# An antibody Fv against a helix end of an FAD-dependent monooxygenase

A proline marks this site on an FAD-dependent monooxygenase from Actinomycetes, sitting in the short loop between a helix and a strand lined with arginine. All structures and binding changes described here came from computation, and none was measured at the bench.

Target sequence: MYDVAIVGFGPVGQMLALLLGRAGHDVIALERWPRPYDLPRAVHFDHEIGRIFQAAGVAGEVRAVTDPVPDFYEWRNAAGEPLVRIDWSGNGPSGWPTASFFCQPQLEAVLARAAESLPTVTVRRGCEVTGLRLG

Starting Fv: VH: QVQLVQSGGGVVQPGRSLKLSCLASGYSFEDSKMNWVKQRPGRGLEWIGRIDVFMDTTHYNQDFKDRFTISRDKSKNTLYLQMNSLRPEDTAVYYCARLTYRGFDDWGQGTLVTVSS VL: DIQMTQSPSTLSASVGDRVTITCKASENVYNFFSWYQQKPGKAPKLLIYGASNLETGVPSRFSGSGSGTDFTLTISSLQPDDFATYYCGQTFEFPSTFGQGTKVEVK

Predicted complex (target, then binder):
């Protein structure tokens, strides 16, 4: 009795559940792993992804577990000369920081809690999808 | 017809424990999200917590997290609230309630708990 | 936590009056917002869900409006059965929270 089934509950699945659940669709998310992956990994997202968090209603919670990239990023050759320099400082056109760092388990915890708070979102962990049958 | 029939209340002394029950019928209890709500005499409604019955996943209001535990028995279609280290301010009517996209759409009749010396 | 603030706390009215109760959320709750009615000695009863949708069996004199943070419950012509306490509630974010209640009583 669900409008949407999502296979996987990583960050993409979590965001999809949030957006669809907030829009009023009954969502079930099926995640094969019985527990969230909790080993830290440092990753980043750009300012356009920040707008998607805002649309999902989790901007404040996401900002609390992310750090804006403060300046620029460089790659250098063996002689120490800059080869590439990318200015990640400031905000992008969306009004979010151009880039932000985050710890993936912390971000996933924020998104999972937000998704599970919605009465329209149901999460089933430890459930591996192996096929589809159409009636 | 959805029915939530509550039991297990009573008068207890401070520091004691009490376990409330909520028997569900008329819908798929296994697929439901169930809640407990507290109402002190003459006061408003205060959410205690929620359980996803299928997954046994719980979420609590921080005010209750350390003394109250929500559980269920799927084979008996029964929701439970274990209340430990009871205090006079825990004197209240306790409701079980089903959550759907409509909000709390069905409520038990309430169970009075009185904590008194 | 999202605070729900109802106004007024108590309202005296006569049968036939138009009654308006407001509820303000401290943060956007979108349409995860409901109104409940409670009579003495009884459990709360869902009246309106999604801010404006009447629950089955609720008389058409009840209506809800608003979105986001500002919500209103209206009873177009108060009936004797409508003297009760009304609560707003949000289910957008943990913890679920309710307004403090509005008691509608006989003038």
């Amino acid at each position: 009795m669900y409008d949407v089934a999502i296979v996987g509950f990583g960050p993409v699945g979590q965001m999809l559940a949030l957006l669809l659940g907030r829009a009023g669709h009954d969502v079930i998310a099926l995640e094969r792993w019985p527990r969230p992956y909790d080993l830290p990994r440092a990753v980043h997202f750009d300012h356009e992804i920040g707008r998607i968090f805002q649309a999902a209603g989790v901007a404040g919670e996401v900002r609390a577990v992310t750090d804006p990239v403060p300046d620029f990023y460089e790659w250098r050759n063996a002689a120490g000369e800059p080869l590439v320099r990318i200015d990640w400082s400031g905000n992008g056109p969306s009004g979010w920081p151009t880039a932000s760092f985050f710890c993936q388990p912390q971000l996933e915890a924020v998104l999972a809690r937000a998704a599970e708070s919605l009465p329209t979102v149901t999460v089933r962990r430890g459930c591996e999808v192996t096929g589809l049958r159409l009636g | 017809q959805v029915q939530l029939v509550q039991s297990g209340g009573g008068v207890v002394q401070p520091g004691r424990s009490l376990k409330l029950s909520c028997l569900a019928s008329g819908y798929s209890f296994e697929d439901s999200k169930m809640n407990w709500v507290k109402q002190r005499p003459g006061r408003g409604l205060e959410w205690i917590g929620r359980i996803d019955v299928f997954m046994d996943t719980t979420h609590y209001n921080q005010d209750f997290k350390d003394r109250f535990t929500i559980s269920r028995d799927k084979s008996k279609n029964t929701l439970y609230l274990q209340m430990n280290s009871l205090r006079p301010e825990d004197t209240a009517v306790y409701y079980c309630a089903r959550l759907t996209y409509r909000g709390f759409d069905d409520w038990g009749q309430g169970t009075l708990v009185t904590v008194s010396s | 936590d999202i605070q729900m603030t109802q106004s007024p706390s108590t309202l005296s009215a006569s049968v036939g009056d138009r009654v308006t109760i407001t509820c303000k959320a401290s943060e956007n709750v979108y349409n995860f917002f409901s109104w409940y009615q409670q009579k003495p000695g009884k459990a709360p009863k869902l009246l309106i869900y999604g801010a404006s949708n009447l629950e089955t069996g609720v008389p058409s004199r009840f209506s809800g409006s608003g979105s986001g943070t500002d919500f209103t419950l209206t009873i177009s012509s108060l009936q004797p059965d409508d003297f009760a306490t009304y609560y707003c509630g949000q289910t957008f974010e943990f913890p679920s929270t309710f307004g403090q209640g509005t008691k509608v009583e006989v003038k």

Residues are numbered sequentially along each chain, without an antibody numbering scheme. HC and LC denote the binder's heavy and light chains, and unprefixed residues, such as that proline, P119, belong to the target. Each candidate was built on and compared with the baseline, the best design up to that point.

## The P119 loop and its flanks

The first candidate combined HC F54M + LC Y30T + LC T91I + LC F94Y. The original residues packed against R124, R22, P119 and the helix face at R113, E116 and S117, respectively, and LC Y30 also hydrogen-bonded to R22. Following these mutations, the Fv was predicted to bind far less tightly. No reliable pose emerged, and no single mutation could be blamed.

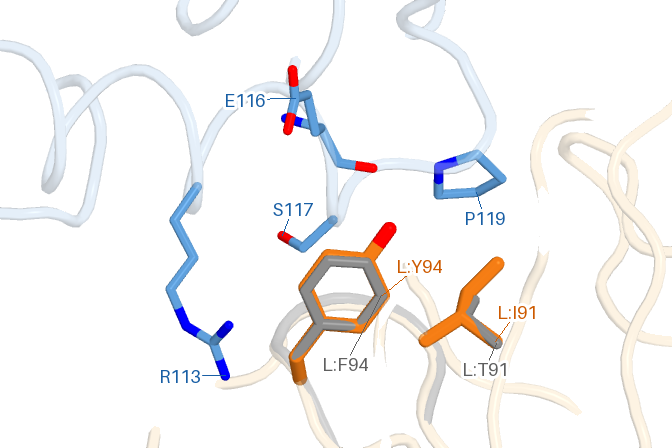
LC F94Y and LC T91I are overlaid on the baseline pose near R113, E116, S117 and P119, with old side chains gray, new ones orange and target residues blue. Dashes in these pictures mark polar contacts in a single prediction; the text counts only contacts that most of the models share.

HC K33I replaced a CDR-H1 lysine that hydrogen-bonded to T122 and to the backbone of P119 and V121. Computed affinity fell steeply, and the complex could not be modelled with confidence. Isoleucine's side chain cannot donate hydrogen bonds, so it probably left the loop's carbonyl oxygens without a partner.

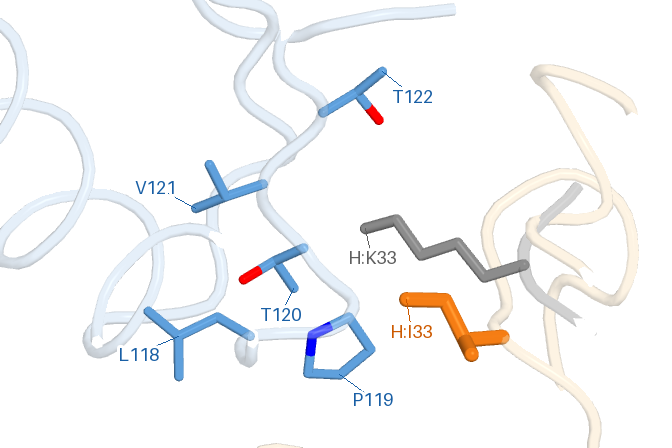
HC K33I is shown beside P119, V121 and T122.

HC M55D altered a CDR-H2 methionine lying against R124 and R125. It weakened the predicted interaction. The aspartate only grazed V123, and the salt bridge from HC D31 to R124 disappeared. Although an acid might seem suited to arginines, this position apparently needed a longer, nonpolar side chain to lie along them.

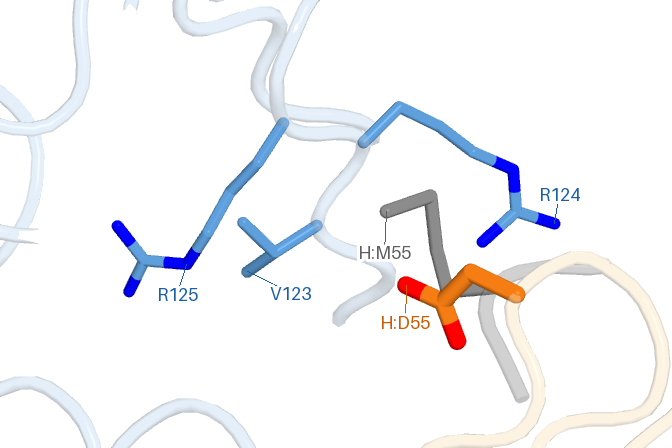
HC M55D is shown with V123, R124 and R125.

HC Y101R exchanged a CDR-H3 tyrosine that only brushed P119 and T120. With this mutation, the Fv was expected to bind more tightly, and it became the baseline. The arginine formed a salt bridge with D26 and a hydrogen bond to the G24 backbone. Its length and charge probably let it reach an acidic patch that tyrosine had left unused.

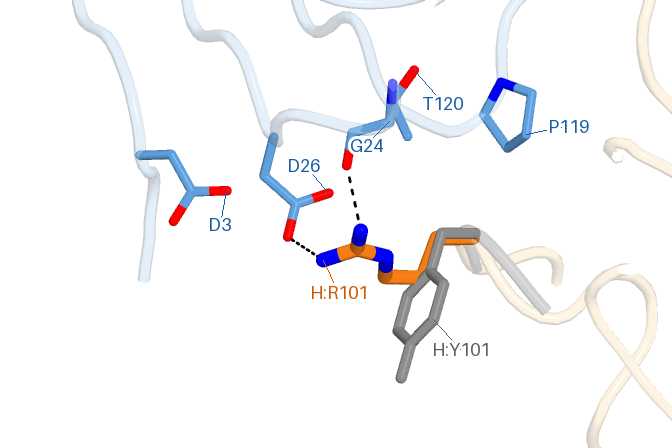
HC Y101R is shown among D3, G24, D26, P119 and T120.

LC T91A trimmed a CDR-L3 threonine that now lay only loosely against S117, L118 and P119. Predicted affinity stayed about level, so the threonine remained. Alanine made the same glancing contacts, while HC K33 gained a hydrogen bond to the L118 backbone. The threonine's hydroxyl and methyl seemed to contribute little.

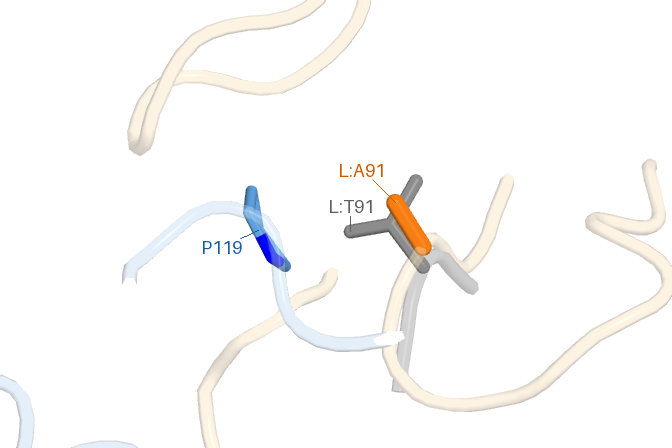
LC T91A is shown next to P119.

## The strand and the adjoining backbone

HC D31E lengthened the CDR-H1 acid that formed a salt bridge with R124. It left the modelled interaction essentially unchanged and was not adopted. The glutamate made only slight contact with R124, suggesting that this salt bridge added little in that setting.

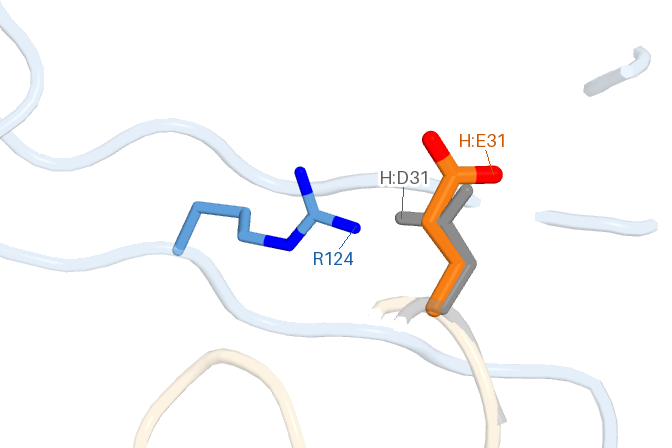
HC D31E is shown facing R124.

HC K33H put an imidazole in place of the amine bonded to the P119 and V121 backbone. The resulting Fv was predicted to bind less tightly. Histidine merely skimmed V121 and T122. Being shorter, stiffer and mostly uncharged, it probably could not reach the carbonyls as lysine did.

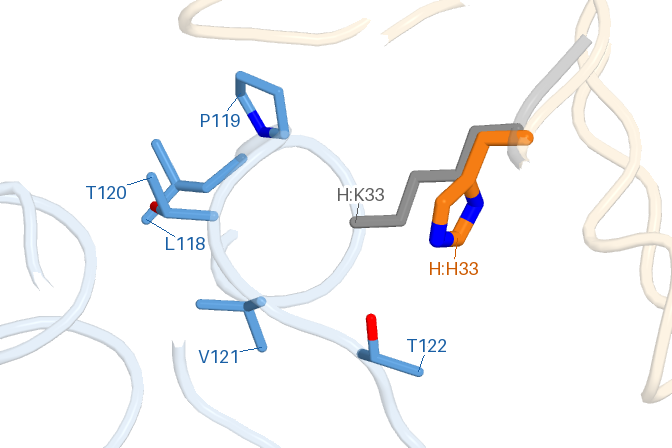
HC K33H is shown against P119, V121 and T122.

HC K33L + HC D52E + LC T91P + LC F94L changed that lysine, an aspartate paired with R124, the loosely placed threonine and the phenylalanine on the helix face. Computed affinity dropped sharply, and no credible pose was found. Losing the lysine may have been enough, given HC K33I, but the other mutations could also have contributed.

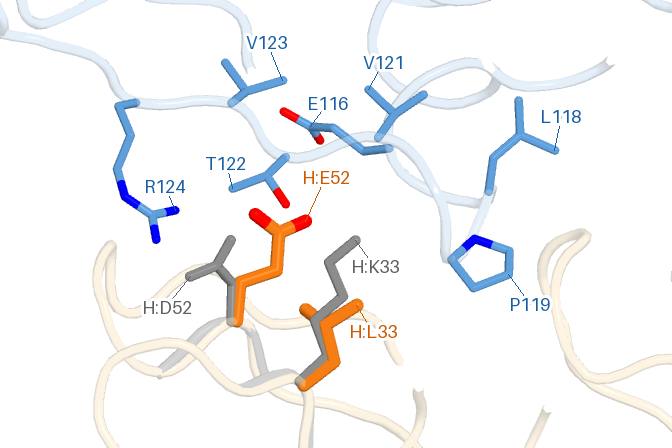
HC K33L and HC D52E are overlaid on the baseline pose near P119, V121, T122 and R124.

## The helix face and the loop beyond it

LC E93D shortened a CDR-L3 glutamate lying close to the like-charged E61. It made no appreciable difference to predicted binding, and the baseline stood. HC K33 picked up a hydrogen bond to the L118 backbone, but the aspartate remained near E61, so any repulsion presumably persisted.

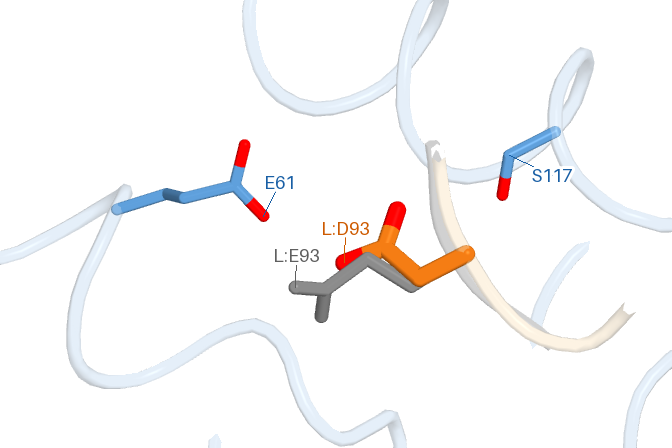
LC E93D is shown with E61 and S117.

The next candidate carried HC R50K + HC D52N + HC T100L + LC F92P. HC R50 had bonded to the E116 and S117 backbone, HC D52 had paired with R124, and HC T100 had grazed P119. LC F92 had packed against R22 and L118 while its backbone bonded to S117. The Fv was expected to bind much more weakly, and its placement was uncertain. Proline lacks both an aromatic ring and a backbone NH, making it a plausible but unproven culprit.

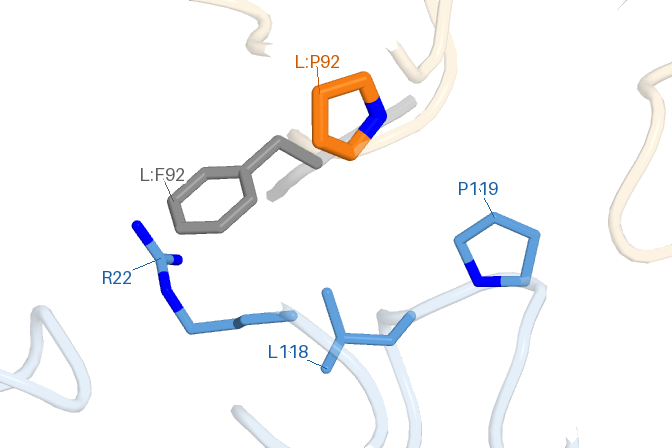
LC F92P is shown near R22, L118 and P119.

HC K33Y offered the P119 and V121 backbone a hydroxyl in place of lysine's amine. Modelled affinity fell a long way. Tyrosine kept a hydrogen bond to V121 but not to P119, and the links from HC D31 to R124 and from HC R50 to S117 were lost. A hydroxyl was apparently no substitute for the charged amine, and the bulky ring may have displaced its neighbours.

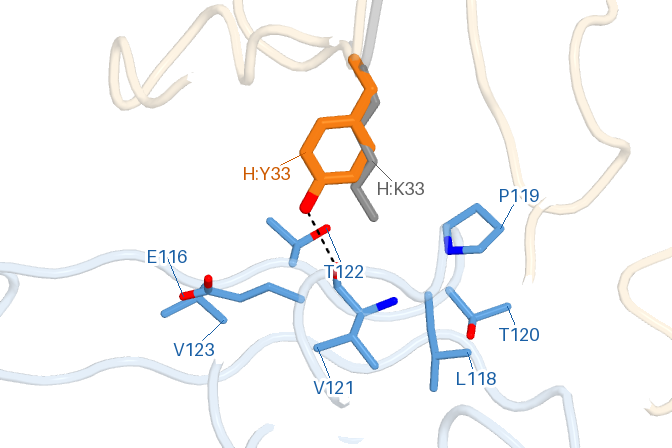
HC K33Y is shown beside E116 and the stretch from L118 to V123.

HC K33S + HC D52L + HC T100I + LC F94Q replaced residues contacting the loop backbone, R124, P119 and the helix face, respectively. The set greatly weakened the predicted interaction and yielded no dependable pose. Serine was probably too short for the loop and leucine could not pair with R124, although their effects were not separated.

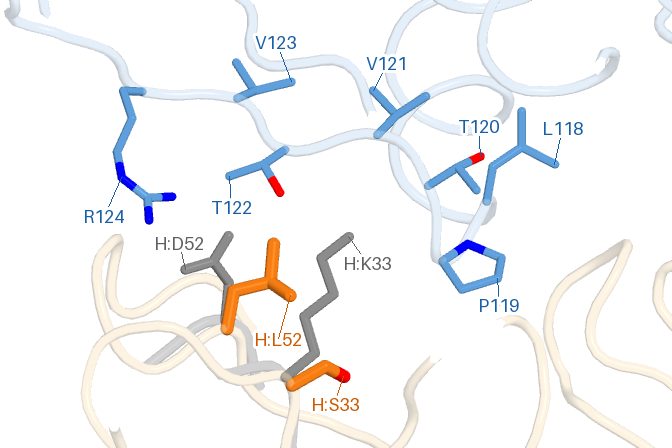
HC K33S and HC D52L are overlaid on the baseline pose along L118 to R124.

HC D31E + LC N31M + LC E93D + LC S96Y joined the earlier acid swaps, near R124 and E61, to mutations at positions with no steady target contact. Following this combination, the Fv was predicted to bind more tightly, and the whole set entered the baseline.

LC M31 packed against G24, while LC Y96 lay against S117 and bonded to its backbone. HC E31 formed a salt bridge with R124, and LC D93, still near E61, engaged R113 and S117. In exchange, HC R50 lost its bond to S117, HC M55 left R125 and LC F94 left R113. Because each acid swap had been neutral alone, the added coverage from methionine and tyrosine was a plausible explanation, but cooperation among the mutations could not be excluded.

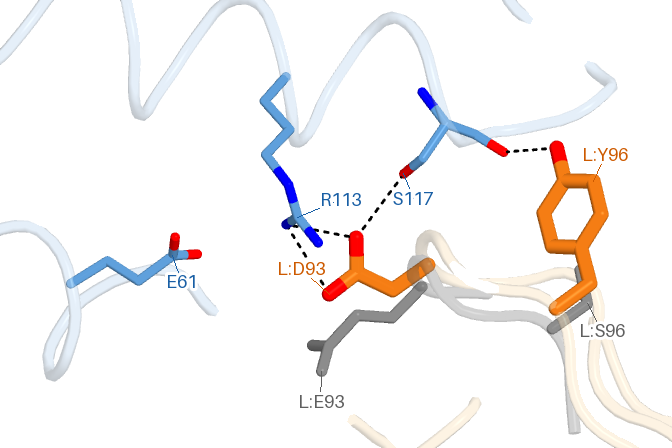
LC E93D and LC S96Y are shown with E61, R113 and S117.

## The aromatic contacts and the R22 side

HC E31D + HC F54I + LC F92Y + LC F94Y altered the acid and the ring contacting R124, along with the phenylalanines on R22 and L118 and on E116 and S117. Computed affinity fell. HC D31 had no steady contact, and HC H59 lost its packing against E116. However, HC I54 and LC Y92 preserved their predecessors' contacts, LC Y94 added hydrogen bonds to R113 and E116, and HC K33 gained packing on P119. The contacts did not clearly explain the decline.

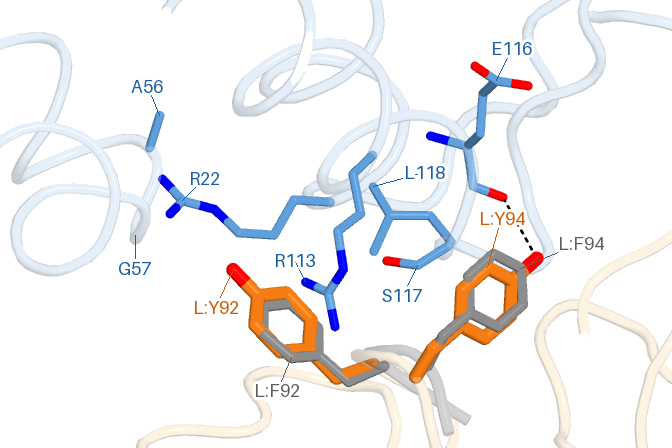
LC F92Y and LC F94Y are shown around R22, R113, E116, S117 and L118.

HC E31V + LC Y30R + LC F94H + LC Y96S replaced the acid paired with R124, the tyrosine on R22 and the rings against S117. Together they severely weakened the modelled interaction. LC R30 bonded to the A55 backbone but brought a positive charge close to R22. HC V31 hardly reached R124, LC H94 retained only S117, and LC S96 had no steady contact. The backbone-mediated bonds of HC R101 to G24 and LC F92 to S117 also vanished. Repulsion and lost packing probably acted together.

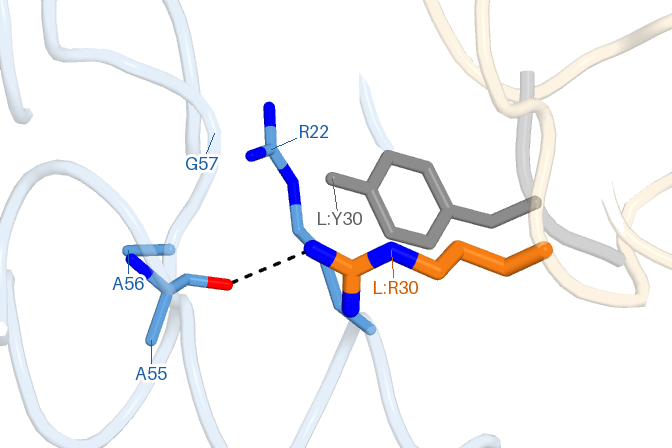
LC Y30R is shown near R22, A55, A56 and G57.

HC K33D + HC R50G + HC R101T + LC Y30F removed the basic side chains bonded to the P119 loop, to E116 and to D3, G24 and D26, along with the hydroxyl facing R22. This Fv was expected to bind far less tightly, and no convincing pose was obtained. Stripping positive charge from so many oxygen partners was a likely cause, though individual shares were unknown.

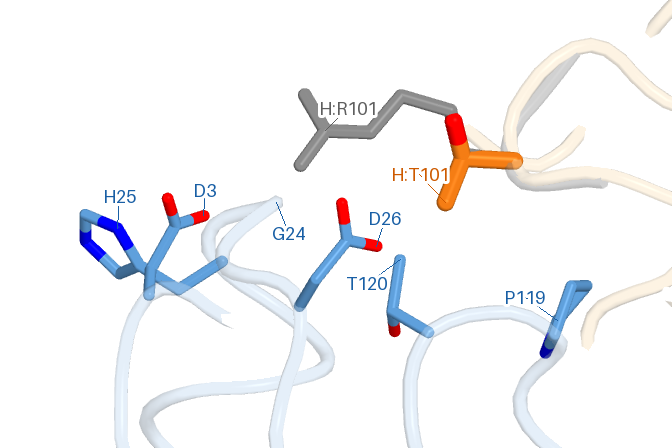
HC R101T is overlaid on the baseline pose near D3, G24, D26 and P119.

## What the site asks of a binder

The best design carried HC D31E + HC Y101R + LC N31M + LC E93D + LC S96Y. Its predicted binding was far stronger than that of the starting Fv, although the modelled interface was only moderately confident.

Final Fv: VH: QVQLVQSGGGVVQPGRSLKLSCLASGYSFEESKMNWVKQRPGRGLEWIGRIDVFMDTTHYNQDFKDRFTISRDKSKNTLYLQMNSLRPEDTAVYYCARLTRRGFDDWGQGTLVTVSS VL: DIQMTQSPSTLSASVGDRVTITCKASENVYMFFSWYQQKPGKAPKLLIYGASNLETGVPSRFSGSGSGTDFTLTISSLQPDDFATYYCGQTFDFPYTFGQGTKVEVK

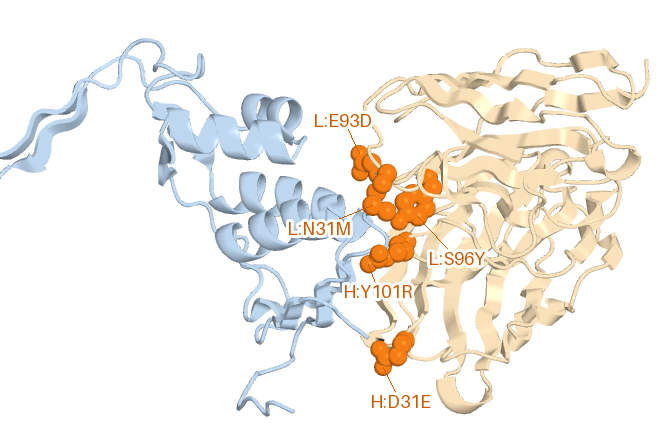
The final complex is shown with the target pale blue, the binder pale orange and the mutated side chains as orange spheres.

The predictions most clearly favored long, positively charged side chains: lysine at HC 33 for the P119 and V121 backbone, and arginine at HC 101 for D3, D26 and G24. They also favored methionine over aspartate at HC 55, alongside R124.

With less direct support, they favored aromatics at LC 30, 32, 92, 94 and 96 to cover R22 and the helix end, methionine at LC 31 against G24, and arginine at HC 50 for the E116 backbone. R124 was served by a ring at HC 54 and an acid at HC 31, and R113 by an acid at LC 93. Acid length at those positions mattered little when changed alone, and LC 91 tolerated alanine.

Above all, the predictions argued against replacing HC K33. On the weaker evidence of combined mutations, they also discouraged a positive charge beside R22, proline at LC 92 and changes to several established contacts at once.